Mutations of an antibody Fv against an archaeal ASCH domain

The surface that the antibody covers on this ASCH domain-containing protein, from the TACK group of archaea, takes in the N-terminal segment, neighbouring strands and loops, and part of a helix. Exposed hydrophobic side chains lie there among lysines and arginines. All structures and binding changes described here are computed from modelled interfaces, and none is measured.

Target sequence: MPTFLAKKEVFIWLMQGKKTIDVRKGNPQRGGTIQFICGPHRLLLRVVETQSGRLSDVIRPDNFRQVIPSATSVDDAVAYLRRIYGVYDGVFTAYTVAP

Starting Fv: VH: QVQLVQSGAEVKKPGASVKVSCKASGYTFTDYNISWVRQAPGQGLEWMGVIDSVDTTSYAQKLQGRVTMTTDTSTSTAYMELRSLRSDDTAVYYCARLRNSAADVWGQGTTVTVSS VL: DIQMTQSPSSLSASVGDRVTITCRASEDIDNFLSWYQQKPGKAPKLLIYAASTLQTGVPSRFSGSGSGTDFTLTISSLQPEDFATYYCQQFLPPFTFGQGTKLEIK

Folding the sequences together gives this model.
Amino acid sequence: MPTFLAKKEVFIWLMQGKKTIDVRKGNPQRGGTIQFICGPHRLLLRVVETQSGRLSDVIRPDNFRQVIPSATSVDDAVAYLRRIYGVYDGVFTAYTVAP
Amino acid sequence: QVQLVQSGAEVKKPGASVKVSCKASGYTFTDYNISWVRQAPGQGLEWMGVIDSVDTTSYAQKLQGRVTMTTDTSTSTAYMELRSLRSDDTAVYYCARLRNSAADVWGQGTTVTVSS
Amino acid sequence: DIQMTQSPSSLSASVGDRVTITCRASEDIDNFLSWYQQKPGKAPKLLIYAASTLQTGVPSRFSGSGSGTDFTLTISSLQPEDFATYYCQQFLPPFTFGQGTKLEIK
Repeated sequence: MPTFLAKKEVFIWLMQGKKTIDVRKGNPQRGGTIQFICGPHRLLLRVVETQSGRLSDVIRPDNFRQVIPSATSVDDAVAYLRRIYGVYDGVFTAYTVAP
Repeated sequence: QVQLVQSGAEVKKPGASVKVSCKASGYTFTDYNISWVRQAPGQGLEWMGVIDSVDTTSYAQKLQGRVTMTTDTSTSTAYMELRSLRSDDTAVYYCARLRNSAADVWGQGTTVTVSS
Repeated sequence: DIQMTQSPSSLSASVGDRVTITCRASEDIDNFLSWYQQKPGKAPKLLIYAASTLQTGVPSRFSGSGSGTDFTLTISSLQPEDFATYYCQQFLPPFTFGQGTKLEIK
């Protein structure tokens, strides 16, 4: 089971079901469930599917709001993740998650 | 070879701070979280906190406000700083890589002695 | 915080004995439990993860079982190198350890 730390805003989006796709650096970690952690709080979500590629491959016009609910465009969602991940230009994995 | 190498032993006075480093090699540092664990002399293991490669943290409640964990991904190094040291902070401090919801690789430990 | 209670706190046994150590969680942790061995002056070593999965390189005489709240580490035939302190750890935050079980030579 992967354990992913989340900042407060992201954790709230996951709890609300507004964010259903979580994008992380690296190749897919194995497991049918992800544990998300924010401080003392935890949330378990089931992995529905994974997709890996460059950041521009995994965030698309049809999914950017499920990745970053506050985004108004693909560019907004990418910019949000760049503030977190910086200039890393390797593999990202998108985890589609559900309760 | 997956390896975590920690900084050397420290002797501190009460009220001081300590910062322990943990350098990773043999794996992609950004793929896994780092946990910090301490062990007072003759005592069991105590979890301190966990950090990812973008400095998102979760700390043990007992240490909240006194501990800061950071990483430097350019050097594949994690850091743990404990402030306002007390004599009961005397312990061996370990870093460990988290994989498969377990601490599968451990540093050699860093002895921190707090004495007046 | 989830409390992890190990039993016994210490135990004396002979080479060749079958040894069991238990760990009880104060709430359901599914299978998010690991077992570690620690020898004096050394870092802990992972033995078992996900309650029952043997870590690579760990001898097959070690096994783990349980889910929910009750977990067991078993050593089927004790060897001289198995005299150590054993810890469980649960992996729902905060990632608390049991207090340890010291296994001594009889």

Residues are numbered sequentially along each chain. Antibody residues are marked VH or VL, and unmarked ones belong to the target. At the outset, CDR-H2 lies over target Leu5 and reaches Ile84 and Tyr85, while CDR-L3 covers Ile37 and Arg42. Each step makes one mutation in the best design so far and is compared with that design.

The first step, VH N100D, changes a CDR-H3 asparagine that has no stable contact with the target. Predicted binding stays about the same. The aspartate only grazes Met1, Pro2, Thr3 and Gln29, and VH Ser101 loses its hydrogen bond to the Met1 backbone. The new charge appears to find no partner, and the starting design stands.

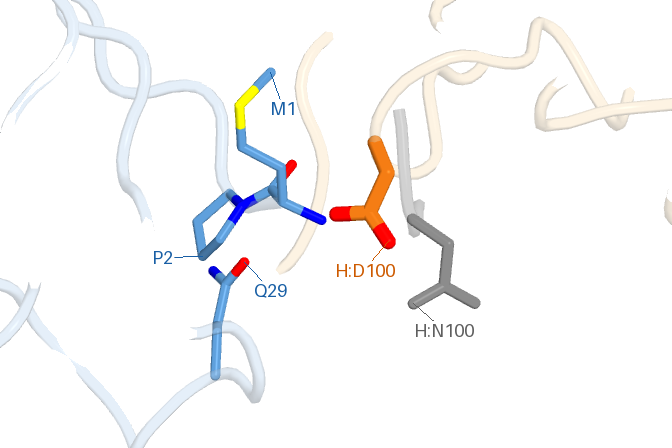
VH N100D beside target Met1, Pro2 and Gln29, with the old side chain gray, the new one orange and target residues blue. Each close-up shows one of several predicted models, with close polar atoms joined by dashes; the text counts only contacts that most of the models share.

VH T56I replaces a CDR-H2 threonine that rests against Leu5 and Ala6 and hydrogen bonds to Lys7. The mutation is predicted to boost binding and is carried forward. Isoleucine gives up the hydrogen bond but lies against all of these residues. A larger nonpolar side chain probably suits the surface formed by Leu5 and the aliphatic stem of Lys7.

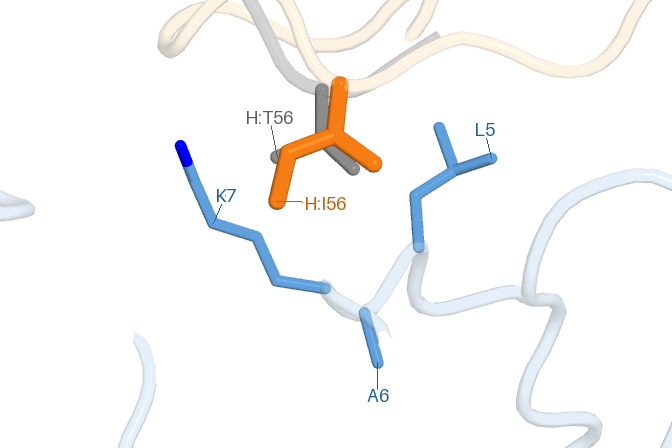
VH T56I with target Leu5, Ala6 and Lys7.

VH I56V shortens that isoleucine, in contact with Leu5, Ala6 and Lys7, by one carbon. The variant is a poorer predicted binder, so isoleucine stays. Valine keeps Leu5 and Lys7 but no longer reaches Ala6, while VH Tyr32 gains contact with Gln29. Size seems to matter here alongside hydrophobicity.

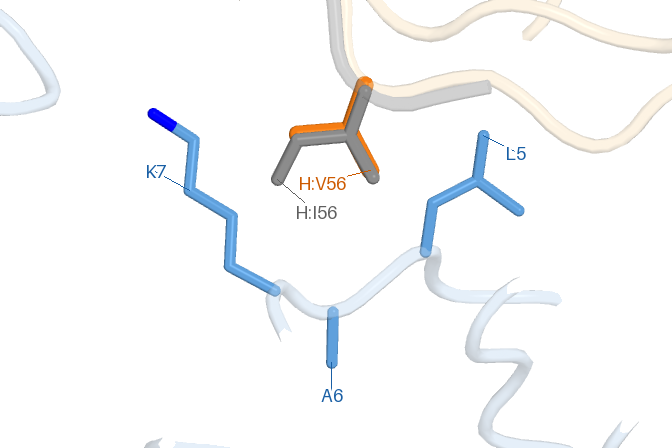
VH I56V with target Leu5, Ala6 and Lys7.

In CDR-L1, VL F32Y adds a hydroxyl to a ring that sits against Met1. The result is a better predicted binder and becomes the best design so far. Tyrosine retains Met1 and extends to Leu44. No new hydrogen bond appears, so the benefit may come from its slightly longer reach.

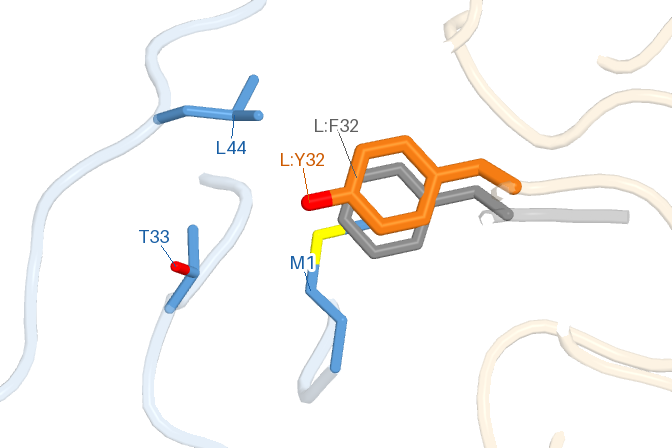
VL F32Y with target Met1, Thr33 and Leu44.

VH T57A trims a CDR-H2 threonine that only brushes Leu5 and Gly39. Predicted binding is essentially unchanged, and the mutation is left behind. Alanine still skims Leu5, suggesting that this side chain contributes little.

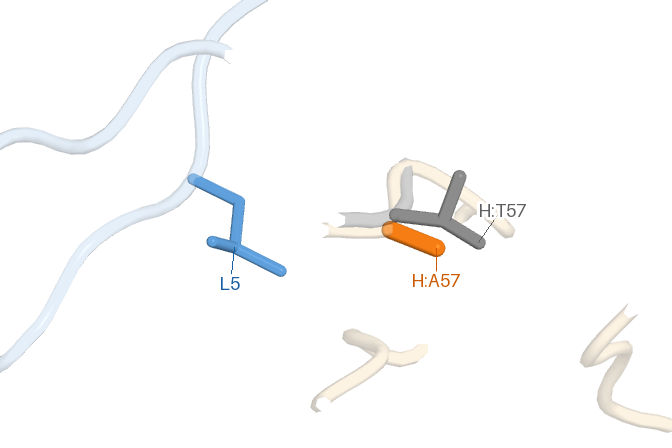
VH T57A beside target Leu5.

VH I56T restores the original threonine in place of the isoleucine covering Leu5, Ala6 and Lys7, now with VL Tyr32 present. The reversion is predicted to diminish binding greatly and is rejected. Threonine touches Leu5 and recovers its hydrogen bond to Lys7, and VL Pro93 gains a backbone hydrogen bond to Arg42. These bonds apparently cannot replace the nonpolar bulk of isoleucine, though the contacts do not explain why the loss exceeds the earlier gain.

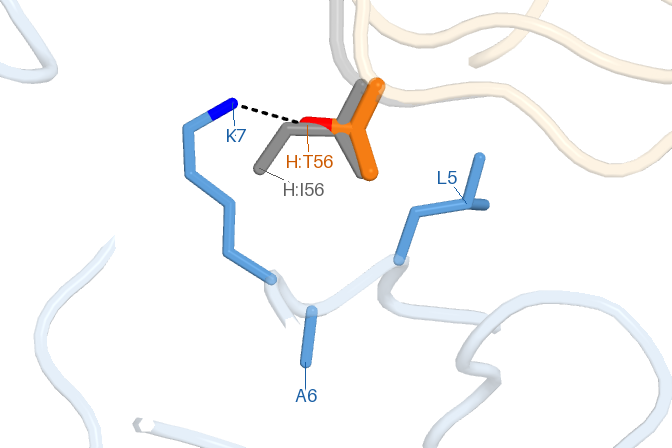
VH I56T with target Leu5, Ala6 and Lys7.

VH V54K puts a positive charge where a CDR-H2 valine leans on the helical residues Ile84 and Tyr85. This gives a far poorer predicted binder, and valine is retained. Lysine keeps the helix contacts but comes close to Arg24, making charge repulsion the likely cause. Elsewhere, VL Tyr32 loses Leu44 and the VL Pro93 backbone bonds to Arg42.

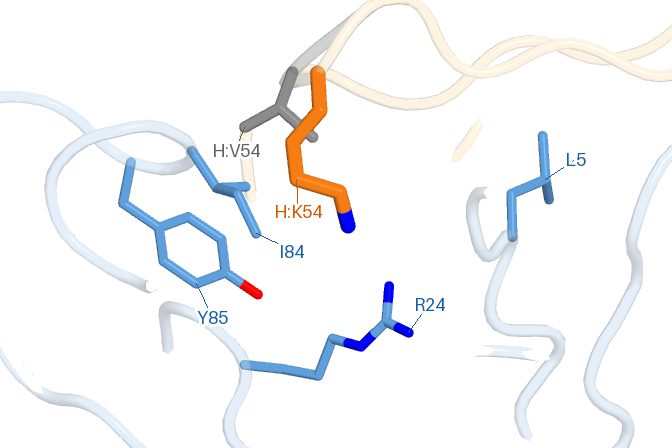
VH V54K with target Leu5, Arg24, Ile84 and Tyr85.

The next step, VL P93R, replaces a CDR-L3 proline lying against Ile37 and Arg42. It is predicted to diminish binding sharply and is discarded. Arginine contacts Arg42 but leaves Ile37, even as VL Pro94 meets Ile37 and the VL Leu92 backbone hydrogen bonds to Gln35. A positive side chain probably fits badly between a hydrophobic residue and another arginine.

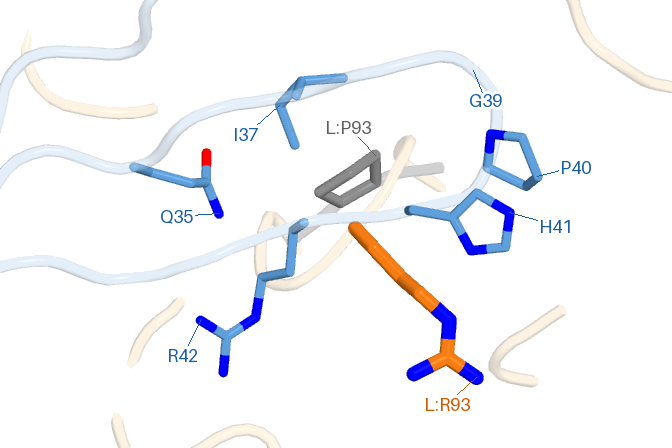
VL P93R with target Gln35, Ile37, Pro40 and Arg42.

VL P93F exchanges the same proline, with its Ile37 and Arg42 contacts, for an aromatic residue. The variant is a far better predicted binder and is adopted. Phenylalanine lies against Ile37, Pro40 and Arg42, and its backbone hydrogen bonds to Gln35 and Arg42. The Leu44 contact passes from VL Tyr32 to VL Leu92. Removing proline frees a backbone NH, but arginine does that too, so the broad, uncharged ring is probably what matters.

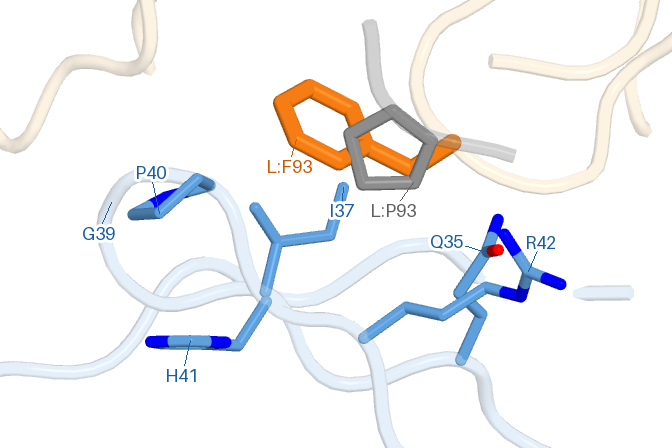
VL P93F with target Gln35, Ile37, Pro40 and Arg42.

VH D52E lengthens a CDR-H2 aspartate that by now has only marginal contact with Leu5 and Arg24. The mutation is predicted to diminish binding, and aspartate remains. Yet glutamate forms a salt bridge with Arg24, rests on Leu5 and hydrogen bonds to its backbone. These contacts do not account for the loss; crowding or the cost of burying a carboxylate might.

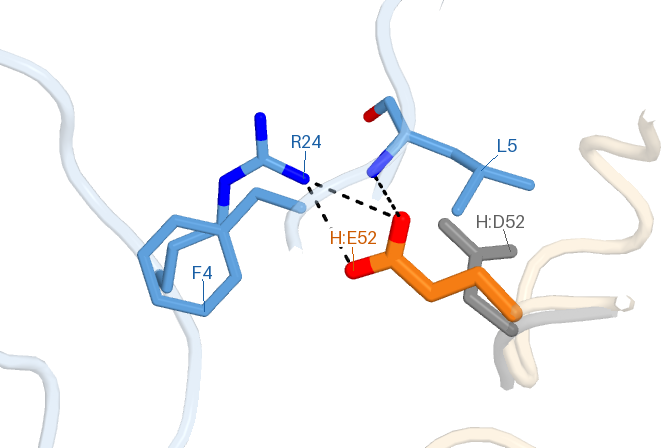
VH D52E with target Phe4, Leu5 and Arg24.

VH S58A removes a CDR-H2 hydroxyl that hydrogen bonds to the Gly39 backbone. There is little change in predicted binding, and serine is kept. Alanine makes only glancing contact with Leu5, Ile37 and Gly39, so the hydrogen bond seems dispensable.

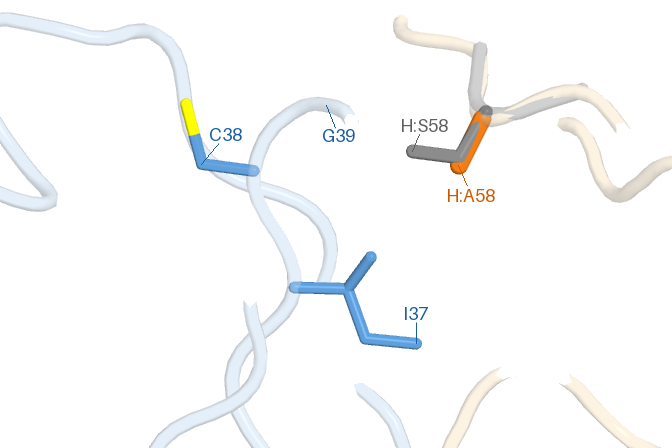
VH S58A with target Ile37, Cys38 and Gly39.

VL E27I replaces the CDR-L1 glutamate that forms a salt bridge with Arg42. Predicted binding holds level, and the mutation is not taken up. Isoleucine scarcely reaches Arg42. The salt bridge may be worth little because water competes for both charges.

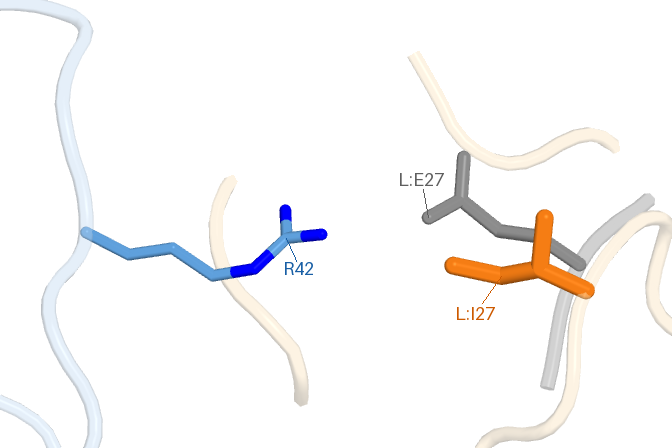
VL E27I beside target Arg42.

VL L92M alters a CDR-L3 leucine in contact with Arg42 and Leu44. The two designs are comparable predicted binders, so leucine stays. Methionine makes the same contacts, as might be expected of a nonpolar side chain of similar size.

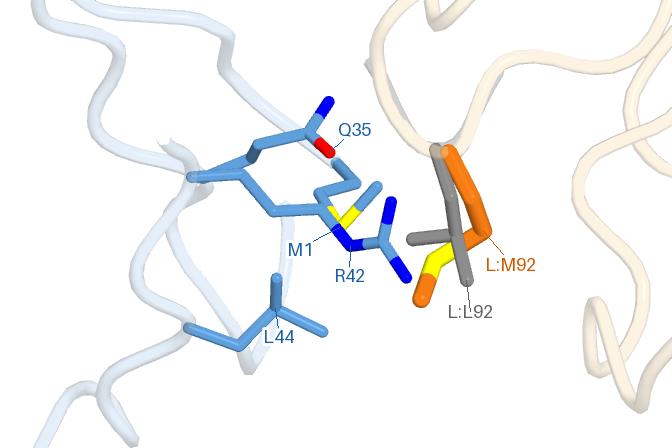
VL L92M with target Met1, Gln35, Arg42 and Leu44.

VH D52W places a tryptophan where aspartate lightly touches Leu5 and Arg24. It is predicted to diminish binding severely and is dropped. The variant cannot be placed reliably on the target, so no contacts can be assigned. Together with the glutamate result, this suggests limited room at the position.

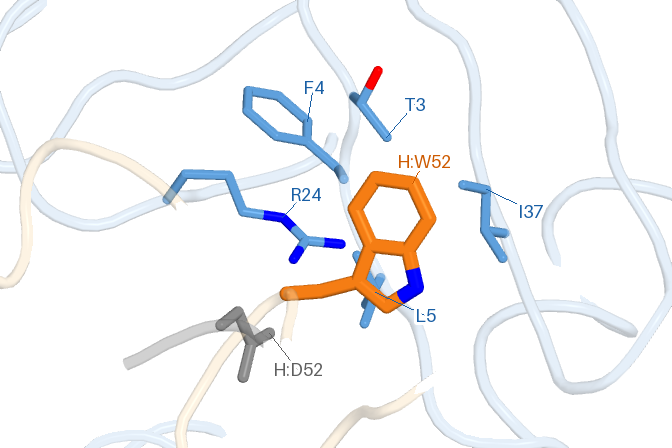
VH D52W, laid onto the earlier design's pose, with target Thr3, Phe4, Leu5, Arg24 and Ile37.

VH I51Y enlarges a CDR-H2 isoleucine that hardly meets Leu5. A poorer predicted binder results, and isoleucine is retained. Tyrosine has the same faint contact, which leaves the loss unexplained. This position usually faces into the VH domain, so the ring may disturb the loop's support.

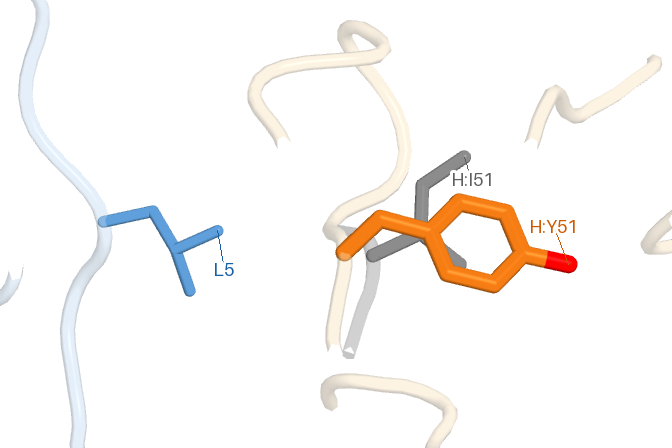
VH I51Y beside target Leu5.

VH V54D introduces a negative charge at the valine resting on Ile84 and Tyr85. The mutation is predicted to boost binding and joins the best design so far. Aspartate keeps the helix contacts and forms a salt bridge with Lys25. VH Ser53 also gains a hydrogen bond to Lys25, while VH Ile56 loses Ala6. The opposite outcomes for lysine and aspartate point to charge complementarity with the target's Arg24 and Lys25.

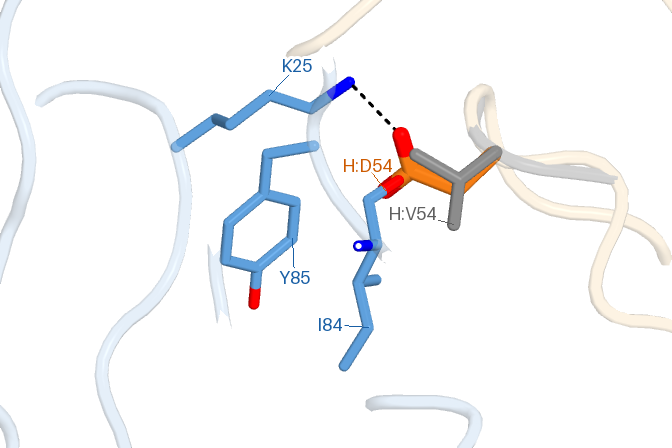
VH V54D with target Lys25, Ile84 and Tyr85.

VH Y32H changes a CDR-H1 tyrosine that just skirts Gln29. It makes no clear difference to predicted binding and is not kept. Histidine has no persistent target contact, consistent with a peripheral position.

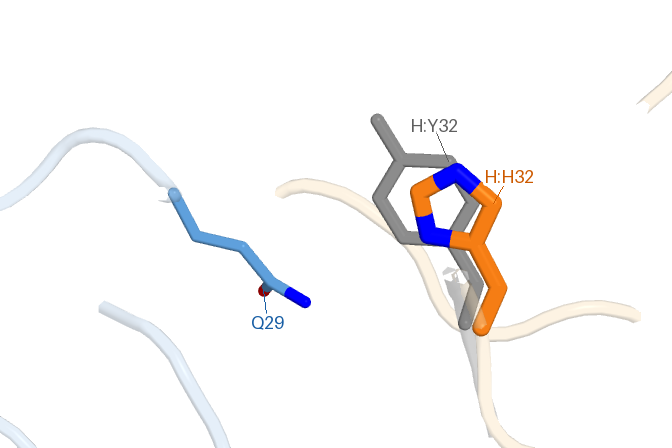
VH Y32H beside target Gln29.

The best design overall carries VH V54D+T56I and VL F32Y+P93F. It is a far better predicted binder than the starting Fv, and its interface is modelled with confidence.

Final Fv: VH: QVQLVQSGAEVKKPGASVKVSCKASGYTFTDYNISWVRQAPGQGLEWMGVIDSDDITSYAQKLQGRVTMTTDTSTSTAYMELRSLRSDDTAVYYCARLRNSAADVWGQGTTVTVSS VL: DIQMTQSPSSLSASVGDRVTITCRASEDIDNYLSWYQQKPGKAPKLLIYAASTLQTGVPSRFSGSGSGTDFTLTISSLQPEDFATYYCQQFLFPFTFGQGTKLEIK

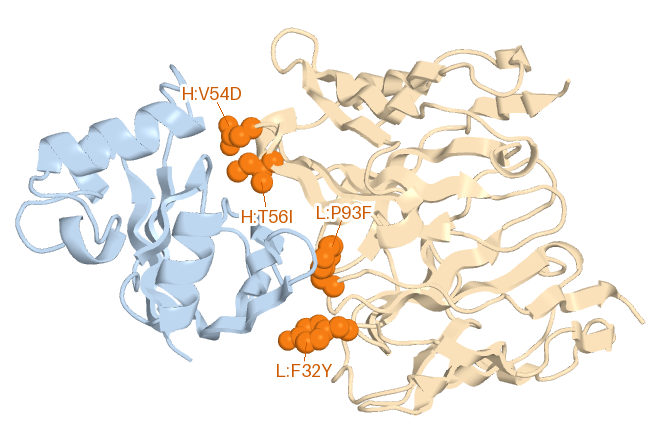
The final complex, with the target pale blue, the Fv pale orange and side chains that differ from the start as orange spheres.

On this target, the predictions favor generous nonpolar contact at two patches. Leu5 and Lys7 prefer isoleucine at VH 56 to the smaller valine or threonine. Ile37, Pro40 and Arg42 prefer phenylalanine at VL 93, the largest predicted improvement. Beside these, an aspartate at VH 54 complements Lys25, and tyrosine is favored over phenylalanine at VL 32, against Met1. VL 92 accepts leucine or methionine. VH Val50 on Leu5, VL Phe95 on Ile37 and hydrogen bonds to Met1, Thr3, Gln29 and Gln35 complete the core of the interface, though the residues making them are never varied.

The predictions disfavor positive side chains facing Arg24 or Arg42, enlargement of VH Asp52, and tyrosine at VH 51. Polar contacts need to be judged individually: the salt bridge to Lys25 accompanies a predicted gain, the one to Arg24 accompanies a loss, and the one to Arg42, like the hydrogen bond to Gly39, can be removed at little predicted cost.